# Mutating an antibody Fv against riboflavin synthase

The target is riboflavin synthase from Mesangiospermae, possibly just one domain of it.

Target sequence: MGGHFVQGHVDSTGEIVSMVPEGDSLWVKVRAPKELMRFVVPKGFIAVDGTSLTVVSVDDEDSCFDFMMVEYTQRKVVIAMKKVGEKVNLEVDILGKYVERLIKGG

Starting Fv, with each chain numbered sequentially: VH: QVHLVQSGAEVKKPGASVKVSCKASGYTFTDNYLHWVRQAPGQRLEWMGWINLKEGYTRYSQKFQDRVTITRDTSASTAYMELSSLRSEDTAVYYCALEYDDERIRGFLIWGQGTMVTVSS VL: DIVMTQSPDSLAVSLGERATINCKSSQNLYLSLIKKNGLAWYQQKPGQPPKLLFYWASTRASGVPDRFSGSGSGTDFTLTISSLQAEDVAVYYCHQDMFGLETFGGGTKVEIK

In silico complex, binder last:
């Protein structure tokens, strides 16, 4: 499975905090609104500018998550050419929203 | 053809502020980054910051972040750079420069003519 | 901050001879994901704004004469003028453009010997 179902319904914007090359990969850290972070978990998915990406780590204190891009695809090339400080659109995994609703019960 | 036309030369006293304008003539305003770069007489180019003209986000160099504000007015196709608390060391030519938001092209492709700002008592 | 170091500071070259300008970055500018180096070159003639010559280290900007070439990768980059012309008298700057955090080299002044 190469990601989550991306609906094209933007939940909010985030800010690129850092971009750090490492060998053939690129680490990207994004700051997200605090209210969105509850849907962001390690090994989960988040869409960044419409591209589904796997979350590697989460820093709840700074309201940041990071991901690592290793594949050479057109969508990932667009993200790799962004600037630090630029805003990105965020869409969390809709299954996480349904799970939260069920757990908090209603 | 896209051109960047900057406001005229300024003479300021220490402690004042200056606001330089950069007007784009042509179609390219909203899909680009606009940078401000200054050059003191006989010295290197020094990047001050950029603004994403479509969305309005800015990034400033660490050196200037406490004193510089970059803004734009999309209806007038004009960007502005304001530098506060001027010192004699701020005497320089201030350039605006356009970088296309295009994965095929990089670099500061189109430059304004420069605005001389002189800070003297 | 990524520090950009140019050498030499100035260079005198006879008309028709080769001029070579070096630029070294404190960090690797090669992005393997996009297979490009975040480096540009500019020419600045007296009293004029800079003019873009190359981006991605070796990609020629429109209108730049064939006698100019950009090369190098990683931390070491070169701008070469194969046969210097009188109109090439200028200061040349390298520029790193990694993720929108821009720095310029100190410049290399090219003169006719």
């Amino acid at each position: 499975m190469g990601g989550h179902f991306v609906q094209g319904h933007v939940d909010s914007t985030g800010e690129i905090v850092s971009m750090v090359p490492e060998g053939d990969s690129l680490w990207v850290k994004v700051r997200a609104p605090k209210e969105l972070m509850r849907f962001v978990v390690p090994k989960g998915f988040i869409a960044v500018d419409g591209t589904s990406l796997t979350v590697v780590s989460v820093d709840d204190e700074d309201s940041c998550f990071d991901f690592m891009m290793v594949e050479y695809t057109q969508r990932k090339v667009v993200i790799a050419m962004k600037k630090v400080g630029e805003k990105v659109n965020l869409e969390v995994d809709i299954l996480g929203k349904y799970v939260e609703r069920l757990i908090k019960g209603g | 053809q896209v051109h960047l036309v900057q406001s005229g030369a300024e003479v300021k006293k220490p402690g004042a502020s200056v606001k330089v304008s950069c007007k784009a003539s042509g179609y390219t305003f909203t899909d680009n980054y606009l940078h401000w770069v200054r050059q003191a007489p006989g010295q290197r180019l020094e990047w001050m910051g950029w603004i994403n003209l479509k969305e309005g986000y800015t990034r400033y160099s660490q050196k200037f972040q406490d004193r510089v504000t970059i803004t734009r007015d999309t209806s007038a196709s004009t960007a502005y750079m304001e530098l506060s608390s001027l010192r004699s060391e701020d005497t320089a030519v201030y350039y605006c420069a356009l970088e296309y938001d295009d994965e095929r092209i990089r670099g500061f492709l189109i430059w304004g003519q420069g605005t001389m700002v002189t800070v003297s008592s | 901050d990524i520090v950009m170091t140019q050498s030499p500071d100035s260079l005198a070259v006879s008309l028709g001879e080769r001029a070579t300008i070096n630029c070294k970055s404190s960090q690797n500018l090669y992005l393997s994901l996009i297979k490009k180096n975040g480096l540009a070159w500019y020419q600045q003639k007296p009293g004029q704004p800079p003019k873009l010559l190359f981006y991605w280290a070796s990609t020629r900007a429109s209108g730049v004469p064939d006698r100019f070439s950009g090369s190098g990768s990683g931390t070491d980059f070169t701008l070469t003028i194969s046969s210097l012309q009188a109109e090439d008298v200028a200061v040349y700057y390298c520029h790193q453009d990694m993720f929108g955090l821009e720095t310029f080299g100190g410049g290399t002044k090219v003169e006719i010997k």

All structures here, and all effects on binding judged from them, are computed rather than measured.

## CDR-L1 and the surface around target Met81

With heavy-chain p.Arg59Thr / light-chain p.Leu33Ile, predicted binding improves over the starting design. In CDR-H2, Arg59 only grazes target Val84, whereas the short Thr hydrogen-bonds to its backbone. In CDR-L1, Ile33 keeps the packing against target Leu26, Met69 and Ala80 and trades Glu71 for Lys76. Either change could be responsible. Both are carried forward, making this the incumbent, the best design so far.

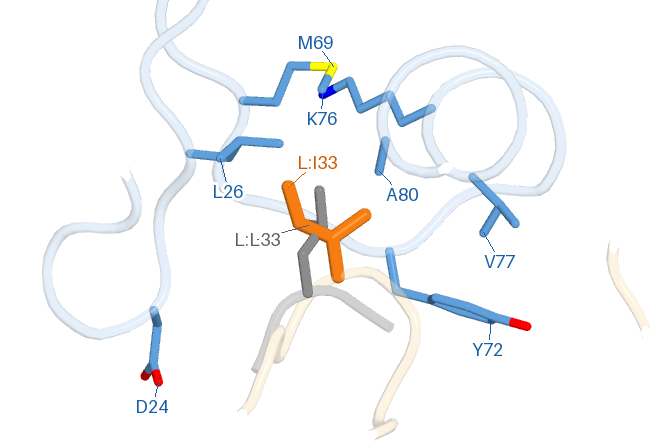
Light-chain p.Leu33Ile near target Leu26, Met69, Lys76 and Ala80, with the old side chain gray, the new one orange and target residues blue. The close-ups each come from a single predicted structure, whose polar contacts are dashed; the discussion ignores those that don't recur across predictions.

The heavy-chain p.Glu103Leu variant is set against the incumbent, and its predicted binding is indistinguishable. Glu103 in CDR-H3 rests against target Met81, and Leu reaches Val78 as well. A hydrocarbon side chain suits those neighbors, but the extra contact brings no clear benefit, so the incumbent stays.

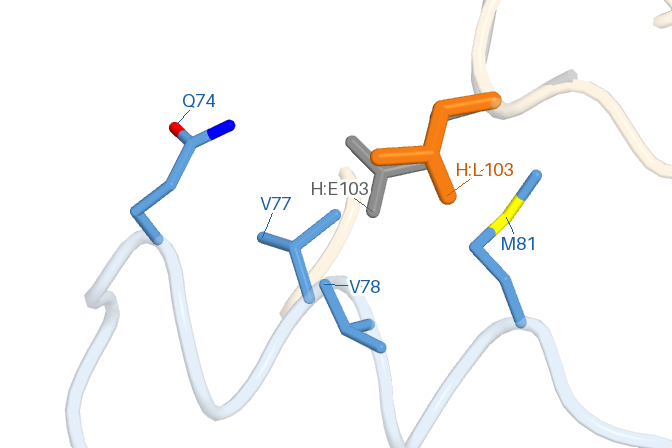
Heavy-chain p.Glu103Leu beside target Val78 and Met81.

Per the model, light-chain p.Ser32Val/p.Ile34Leu/p.Gly100Asp probably lowers affinity sharply. No reliable pose emerges, so only the old contacts can guide us. Ser32 hydrogen-bonds to the backbone of target Asp24, Ile34 lies against target Val77 and Met81, and Gly100 in CDR-L3 skims target Lys83. Val lacks a hydroxyl, Leu branches differently, and Asp adds bulk and charge; any of these might matter.

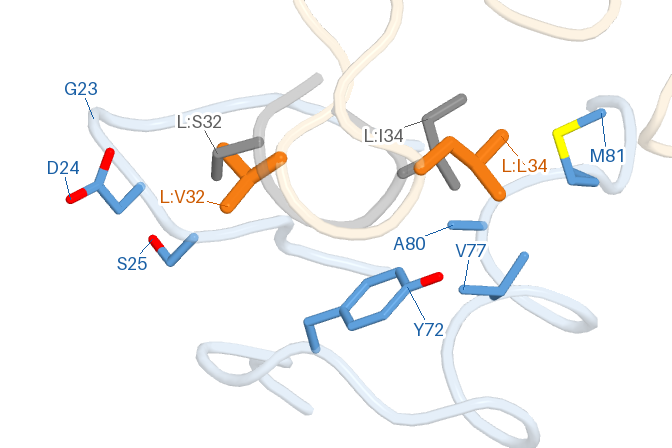
Light-chain p.Ser32Val/p.Ile34Leu overlaid on the incumbent's pose, near target Asp24, Val77 and Met81.

With heavy-chain p.Glu55Asp / light-chain p.Ile33Leu, predicted binding weakens greatly, and the model cannot place the Fv with confidence. Glu55 in CDR-H2 has no consistent target contact, while Ile33 sits among target Leu26, Met69, Lys76 and Ala80. The starting design docks with Leu33, so that reversion alone is an unconvincing explanation.

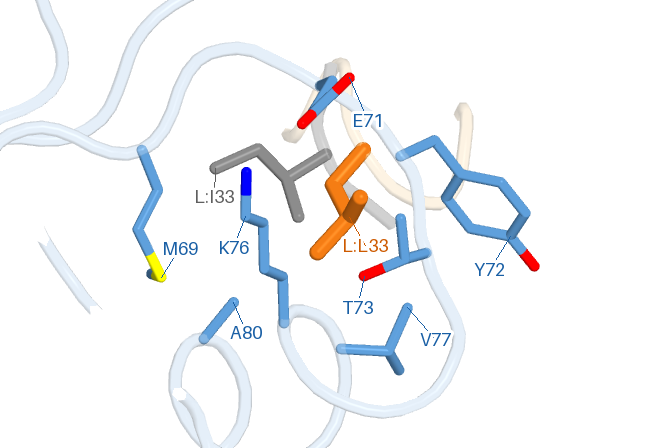
Light-chain p.Ile33Leu overlaid on the incumbent's pose, near target Met69, Lys76 and Ala80.

Heavy-chain p.Arg106Phe / light-chain p.Ile33Tyr/p.Gly100Glu is compared with the incumbent, and its computed binding is far inferior, again without a dependable pose. Arg106 in CDR-H3 packs against target Met81 and hydrogen-bonds to its backbone. Phe would remove the like-charge pairing with target Lys83, but its side chain cannot make that bond. Tyr33 and Glu100 also add bulk close to the target, so there are several suspects.

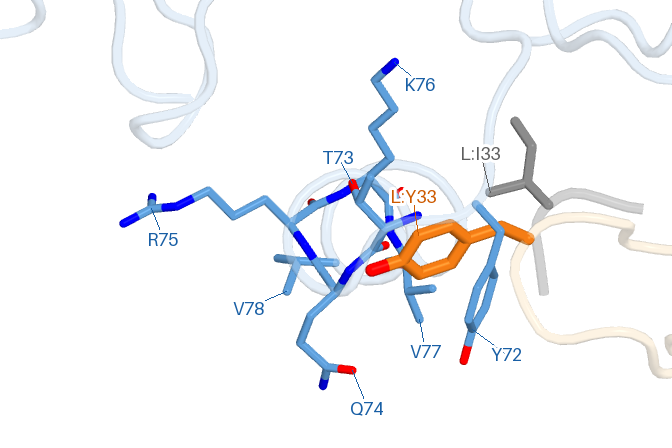
Light-chain p.Ile33Tyr overlaid on the incumbent's pose, near target Tyr72, Lys76 and Val77.

## The loops around target Lys83, Val84 and Glu86

Per the model, heavy-chain p.Glu55Asp by itself probably causes a large drop in affinity. No trustworthy pose survives, although the charge is unchanged and Glu55 makes no lasting target contact. The contacts don't explain this; an effect on the shape of CDR-H2 is only a guess. It does mean that the earlier variant containing Asp55 says little about light-chain Leu33.

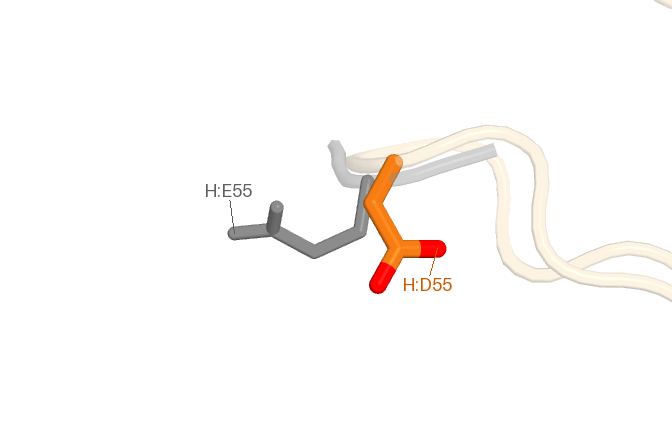
Heavy-chain p.Glu55Asp, with no target residue close enough to be drawn.

With light-chain p.Leu101Pro, predicted binding falls steeply and the placement becomes uncertain. Leu101 in CDR-L3 leans on target Val84. Pro shortens that hydrophobic reach, removes a backbone NH and restricts the loop. It may therefore also disturb nearby light-chain Phe99, whose backbone hydrogen-bonds to that of target Val84.

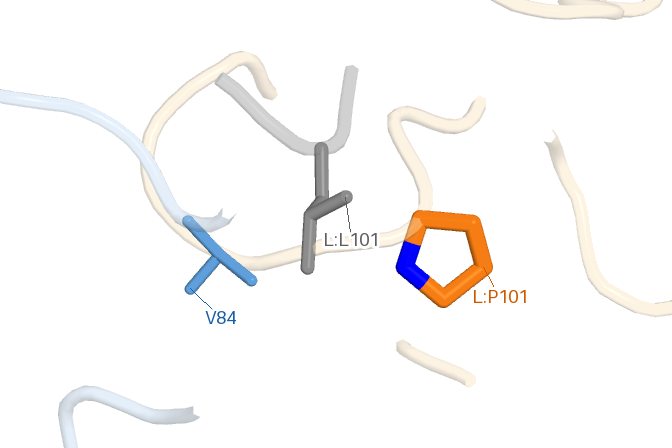
Light-chain p.Leu101Pro beside target Val84.

The heavy-chain p.Tyr33Arg / light-chain p.Phe99Tyr variant is inferior to the incumbent in predicted binding. Heavy-chain Tyr33 in CDR-H1 packs against target Lys83 and Glu86 and hydrogen-bonds to the latter. Arg forms a salt bridge with Glu86, but puts positive charge next to Lys83. Tyr99 preserves Phe's backbone bond and its contacts with target Met19, Pro21 and Leu26.

Elsewhere, light-chain Glu102 gains a salt bridge to target Lys83, while heavy-chain Trp50 and light-chain Ile33 and Leu101 lose packing against target Lys83, Leu26 and Val84, respectively. The new salt bridges apparently don't compensate, though neither mutation is tested alone.

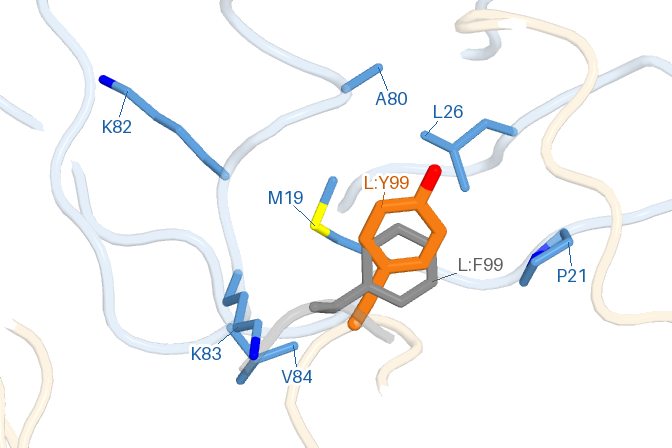
Light-chain p.Phe99Tyr among target Met19, Pro21, Leu26 and Val84.

Per the model, heavy-chain p.Thr59Ile/p.Asp102Glu / light-chain p.Phe99Leu probably lowers affinity a great deal, leaving no credible pose. Ile lacks the hydroxyl that lets Thr59 bond to the backbone of target Val84. Leu offers less surface than Phe99 to target Met19, Pro21 and Leu26. Asp102 in CDR-H3 has no regular target contact, but that doesn't rule it out as a cause.

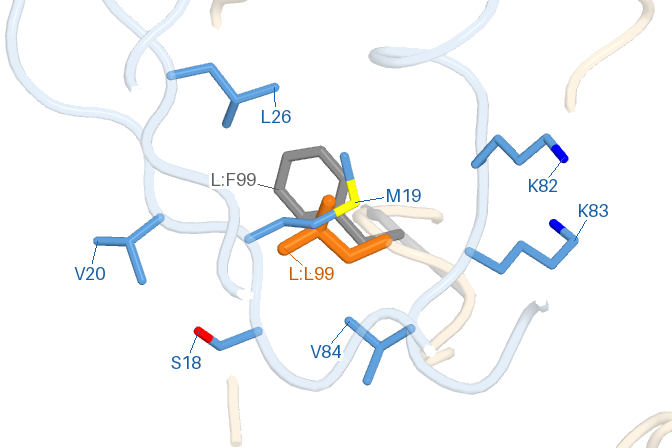
Light-chain p.Phe99Leu overlaid on the incumbent's pose, near target Met19, Leu26 and Val84.

With heavy-chain p.Phe108Leu, predicted binding holds steady. Neither side chain at this CDR-H3 position consistently touches the target, and the smaller hydrophobic residue seems tolerated. The incumbent keeps Phe.

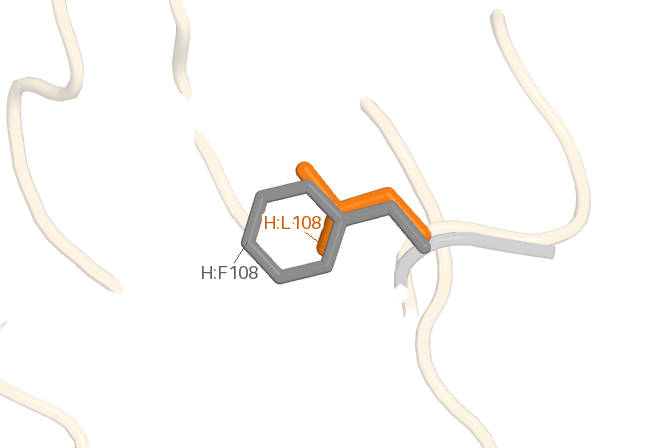
Heavy-chain p.Phe108Leu, with no target residue within drawing range.

Set against the incumbent, light-chain p.Ile34Val/p.Phe99Tyr/p.Gly100Leu is far inferior in modelled binding and has no settled pose. Val shortens the side chain touching target Val77 and Met81, Tyr adds a hydroxyl by the hydrophobic patch around target Leu26, and Leu may crowd target Lys83. Tyr99 kept its contacts in an earlier variant, which points tentatively to the other mutations or to the combination.

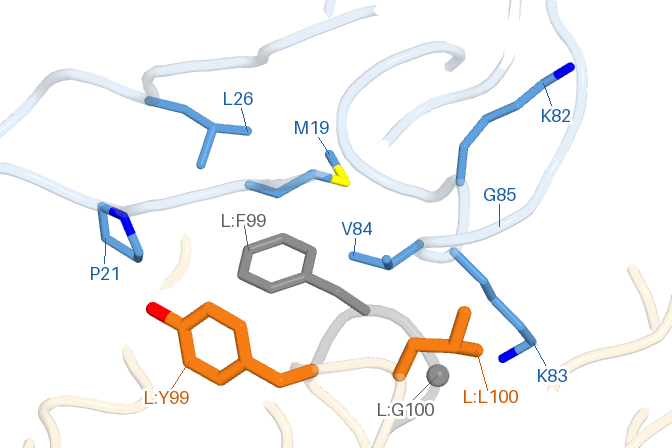
Light-chain p.Phe99Tyr/p.Gly100Leu overlaid on the incumbent's pose, near target Met19, Pro21, Leu26 and Lys83.

Per the model, heavy-chain p.Tyr33Leu / light-chain p.Leu101Thr probably reduces affinity severely. The Fv finds no convincing position. Leu cannot reproduce Tyr33's hydrogen bond to target Glu86 or its flat surface against Lys83, and Thr gives target Val84 a smaller, more polar partner than Leu101. Both losses are plausible causes.

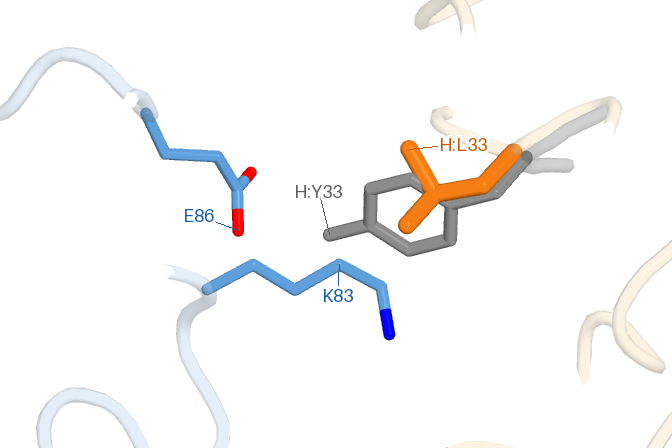
Heavy-chain p.Tyr33Leu overlaid on the incumbent's pose, beside target Lys83 and Glu86.

## Target Ala80 and Met81, and the strand at Glu86

With light-chain p.Gly38Arg, predicted binding improves. Gly38 in CDR-L1 has no stable target contact, and Arg just reaches target Ala80 and Met81. So faint a touch hardly explains the gain; Arg might also fill space at the rim or steady the loop. The benefit belongs to this mutation alone, and the variant becomes the incumbent.

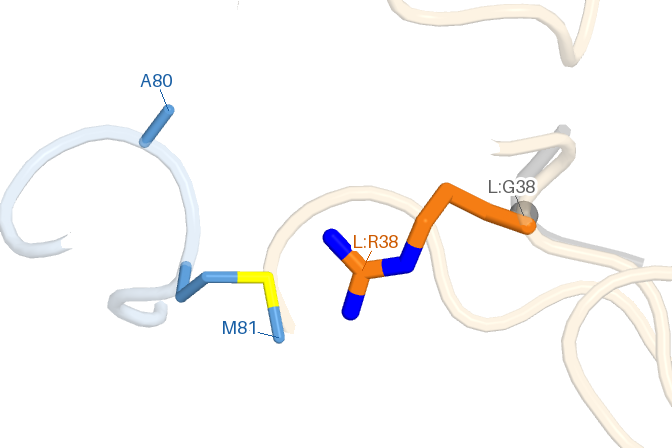
Light-chain p.Gly38Arg near target Ala80 and Met81.

The heavy-chain p.Tyr57Gln/p.Glu103Leu/p.Leu109Ala variant is set against this incumbent, and its predicted binding is superior. In CDR-H2, Tyr57 touches only target Lys87, whereas Gln lies against both Glu86 and Lys87. Heavy-chain Trp50 now also packs against target Glu86, heavy-chain Asn52 hydrogen-bonds to it, and light-chain Ile33 picks up target Glu71. Leu103 covers target Val78 and Met81, where Glu in this incumbent meets only Val78. Position 109 has no steady contact either way.

A slimmer, polar Gln may let CDR-H2 settle closer to the charged strand. Leu103 was neutral alone, but on a different background, so the credit remains shared. All three mutations go into the new incumbent.

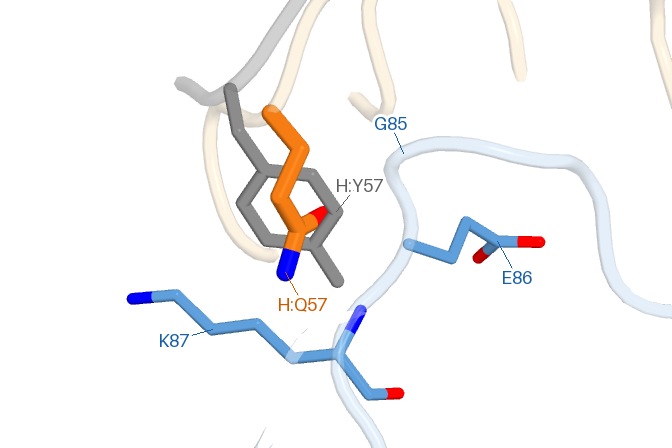
Heavy-chain p.Tyr57Gln beside target Gly85, Glu86 and Lys87.

## The surfaces beneath light-chain 33 and 99

Per the model, light-chain p.Ile33Leu/p.Phe99Leu probably lowers affinity substantially. Ile33 now spans target Met69, Val70, Glu71, Lys76 and Ala80; Leu gains Leu26 but gives up Val70, Lys76 and Ala80. Leu99 retains target Met19, Pro21 and the Val84 backbone bond, but loses Leu26. Light-chain Glu102 again gains a salt bridge to target Lys83, which seems a poor exchange for that packing.

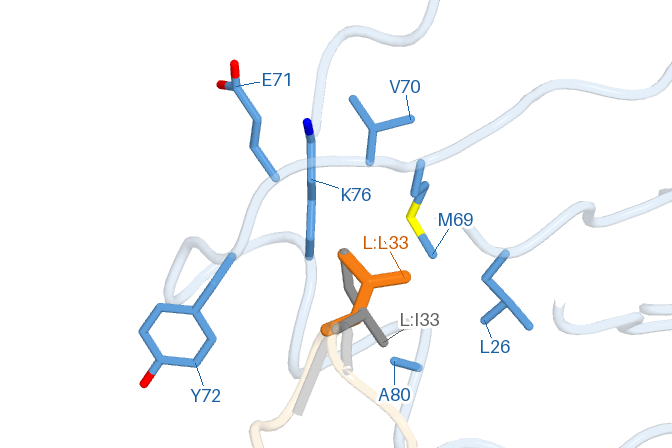
Light-chain p.Ile33Leu among target Leu26, Met69, Glu71, Lys76 and Ala80.

With heavy-chain p.Gln57Tyr / light-chain p.Ile33Leu/p.Arg38Ser, predicted binding becomes much weaker. Tyr57 keeps target Lys87 but loses Glu86, and heavy-chain Asn52's hydrogen bond to that glutamate disappears. Leu33 trades target Glu71 and Lys76 for Leu26, and Ser38 falls short of target Ala80 and Met81. Light-chain Leu101 regains target Val84, without rescuing the variant. The result fits the earlier gains at these positions but cannot rank them.

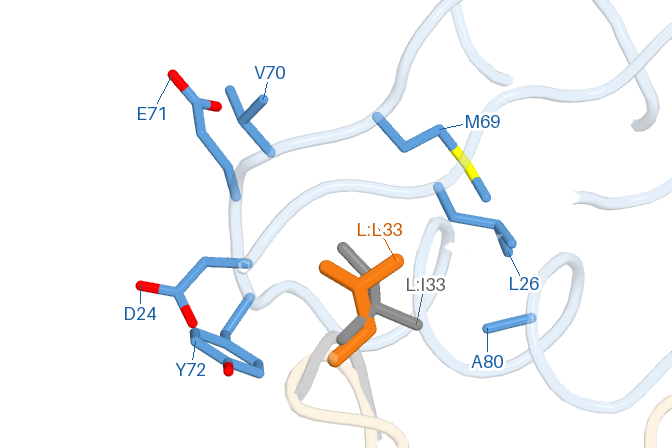
Light-chain p.Ile33Leu near target Leu26, Met69, Val70, Glu71 and Ala80.

Heavy-chain p.Tyr33Leu/p.Arg106Ile / light-chain p.Phe99Asn is compared with the incumbent, and its expected binding is far inferior, with no believable pose. Leu and Ile cannot make the side-chain hydrogen bonds of Tyr33 to target Glu86 and Arg106 to the target Met81 backbone. Asn puts a small polar group where Phe99 covers target Met19, Pro21 and Leu26. Any or all could contribute.

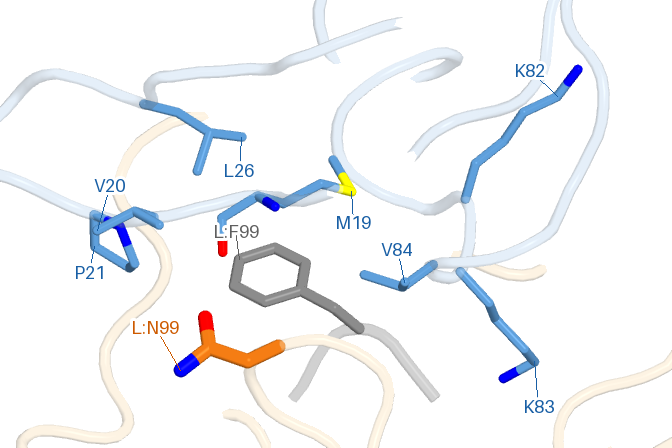
Light-chain p.Phe99Asn overlaid on the incumbent's pose, near target Met19, Pro21, Leu26 and Val84.

## The interface as a whole

The best design carries heavy-chain p.Tyr57Gln/p.Arg59Thr/p.Glu103Leu/p.Leu109Ala and light-chain p.Leu33Ile/p.Gly38Arg. Its interface is modelled with confidence, and its predicted binding is far better than that of the start.

Final Fv: VH: QVHLVQSGAEVKKPGASVKVSCKASGYTFTDNYLHWVRQAPGQRLEWMGWINLKEGQTTYSQKFQDRVTITRDTSASTAYMELSSLRSEDTAVYYCALEYDDLRIRGFAIWGQGTMVTVSS VL: DIVMTQSPDSLAVSLGERATINCKSSQNLYLSIIKKNRLAWYQQKPGQPPKLLFYWASTRASGVPDRFSGSGSGTDFTLTISSLQAEDVAVYYCHQDMFGLETFGGGTKVEIK

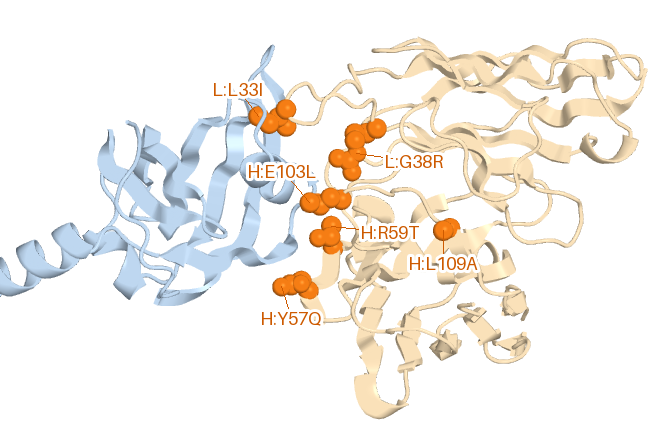
The whole final complex, with the target pale blue, the binder pale orange and side chains that differ from the start as orange spheres.

On the light chain, the predictions favor closely fitted hydrophobic side chains: Phe99 over target Met19, Pro21 and Leu26, Ile34 against target Val77 and Met81, and Ile33 between target Met69 and the helix bearing Lys76 and Ala80. Leu33 misses target Lys76 in every posed design that has it. Trp56 adds packing on target Met81, Ser32 supplies a hydroxyl for the target Asp24 backbone, and Arg38 at the rim is the only mutation predicted to help when tested alone.

On the heavy chain, they favor aromatic packing with neutral hydrogen-bonding groups around target Lys83, Glu86 and Lys87, supplied by Tyr33, Trp50, Asn52 and Gln57, plus an acidic Glu99 to pair with that lysine at 83. Thr59 and Arg106 bond to the target backbone at Val84 and Met81, respectively. Position 103 accepts Glu or Leu, and 108 accepts Phe or Leu.

The clearest things to avoid are heavy-chain Asp55 and light-chain Pro101, each sharply unfavorable alone in the predictions. Replacing heavy-chain Tyr33 or Arg106, or light-chain Phe99 or Gly100, also looks risky, though that evidence comes entirely from combined mutations. Overall, the predictions favor preserving snug packing and backbone hydrogen bonds over trading them for extra salt bridges.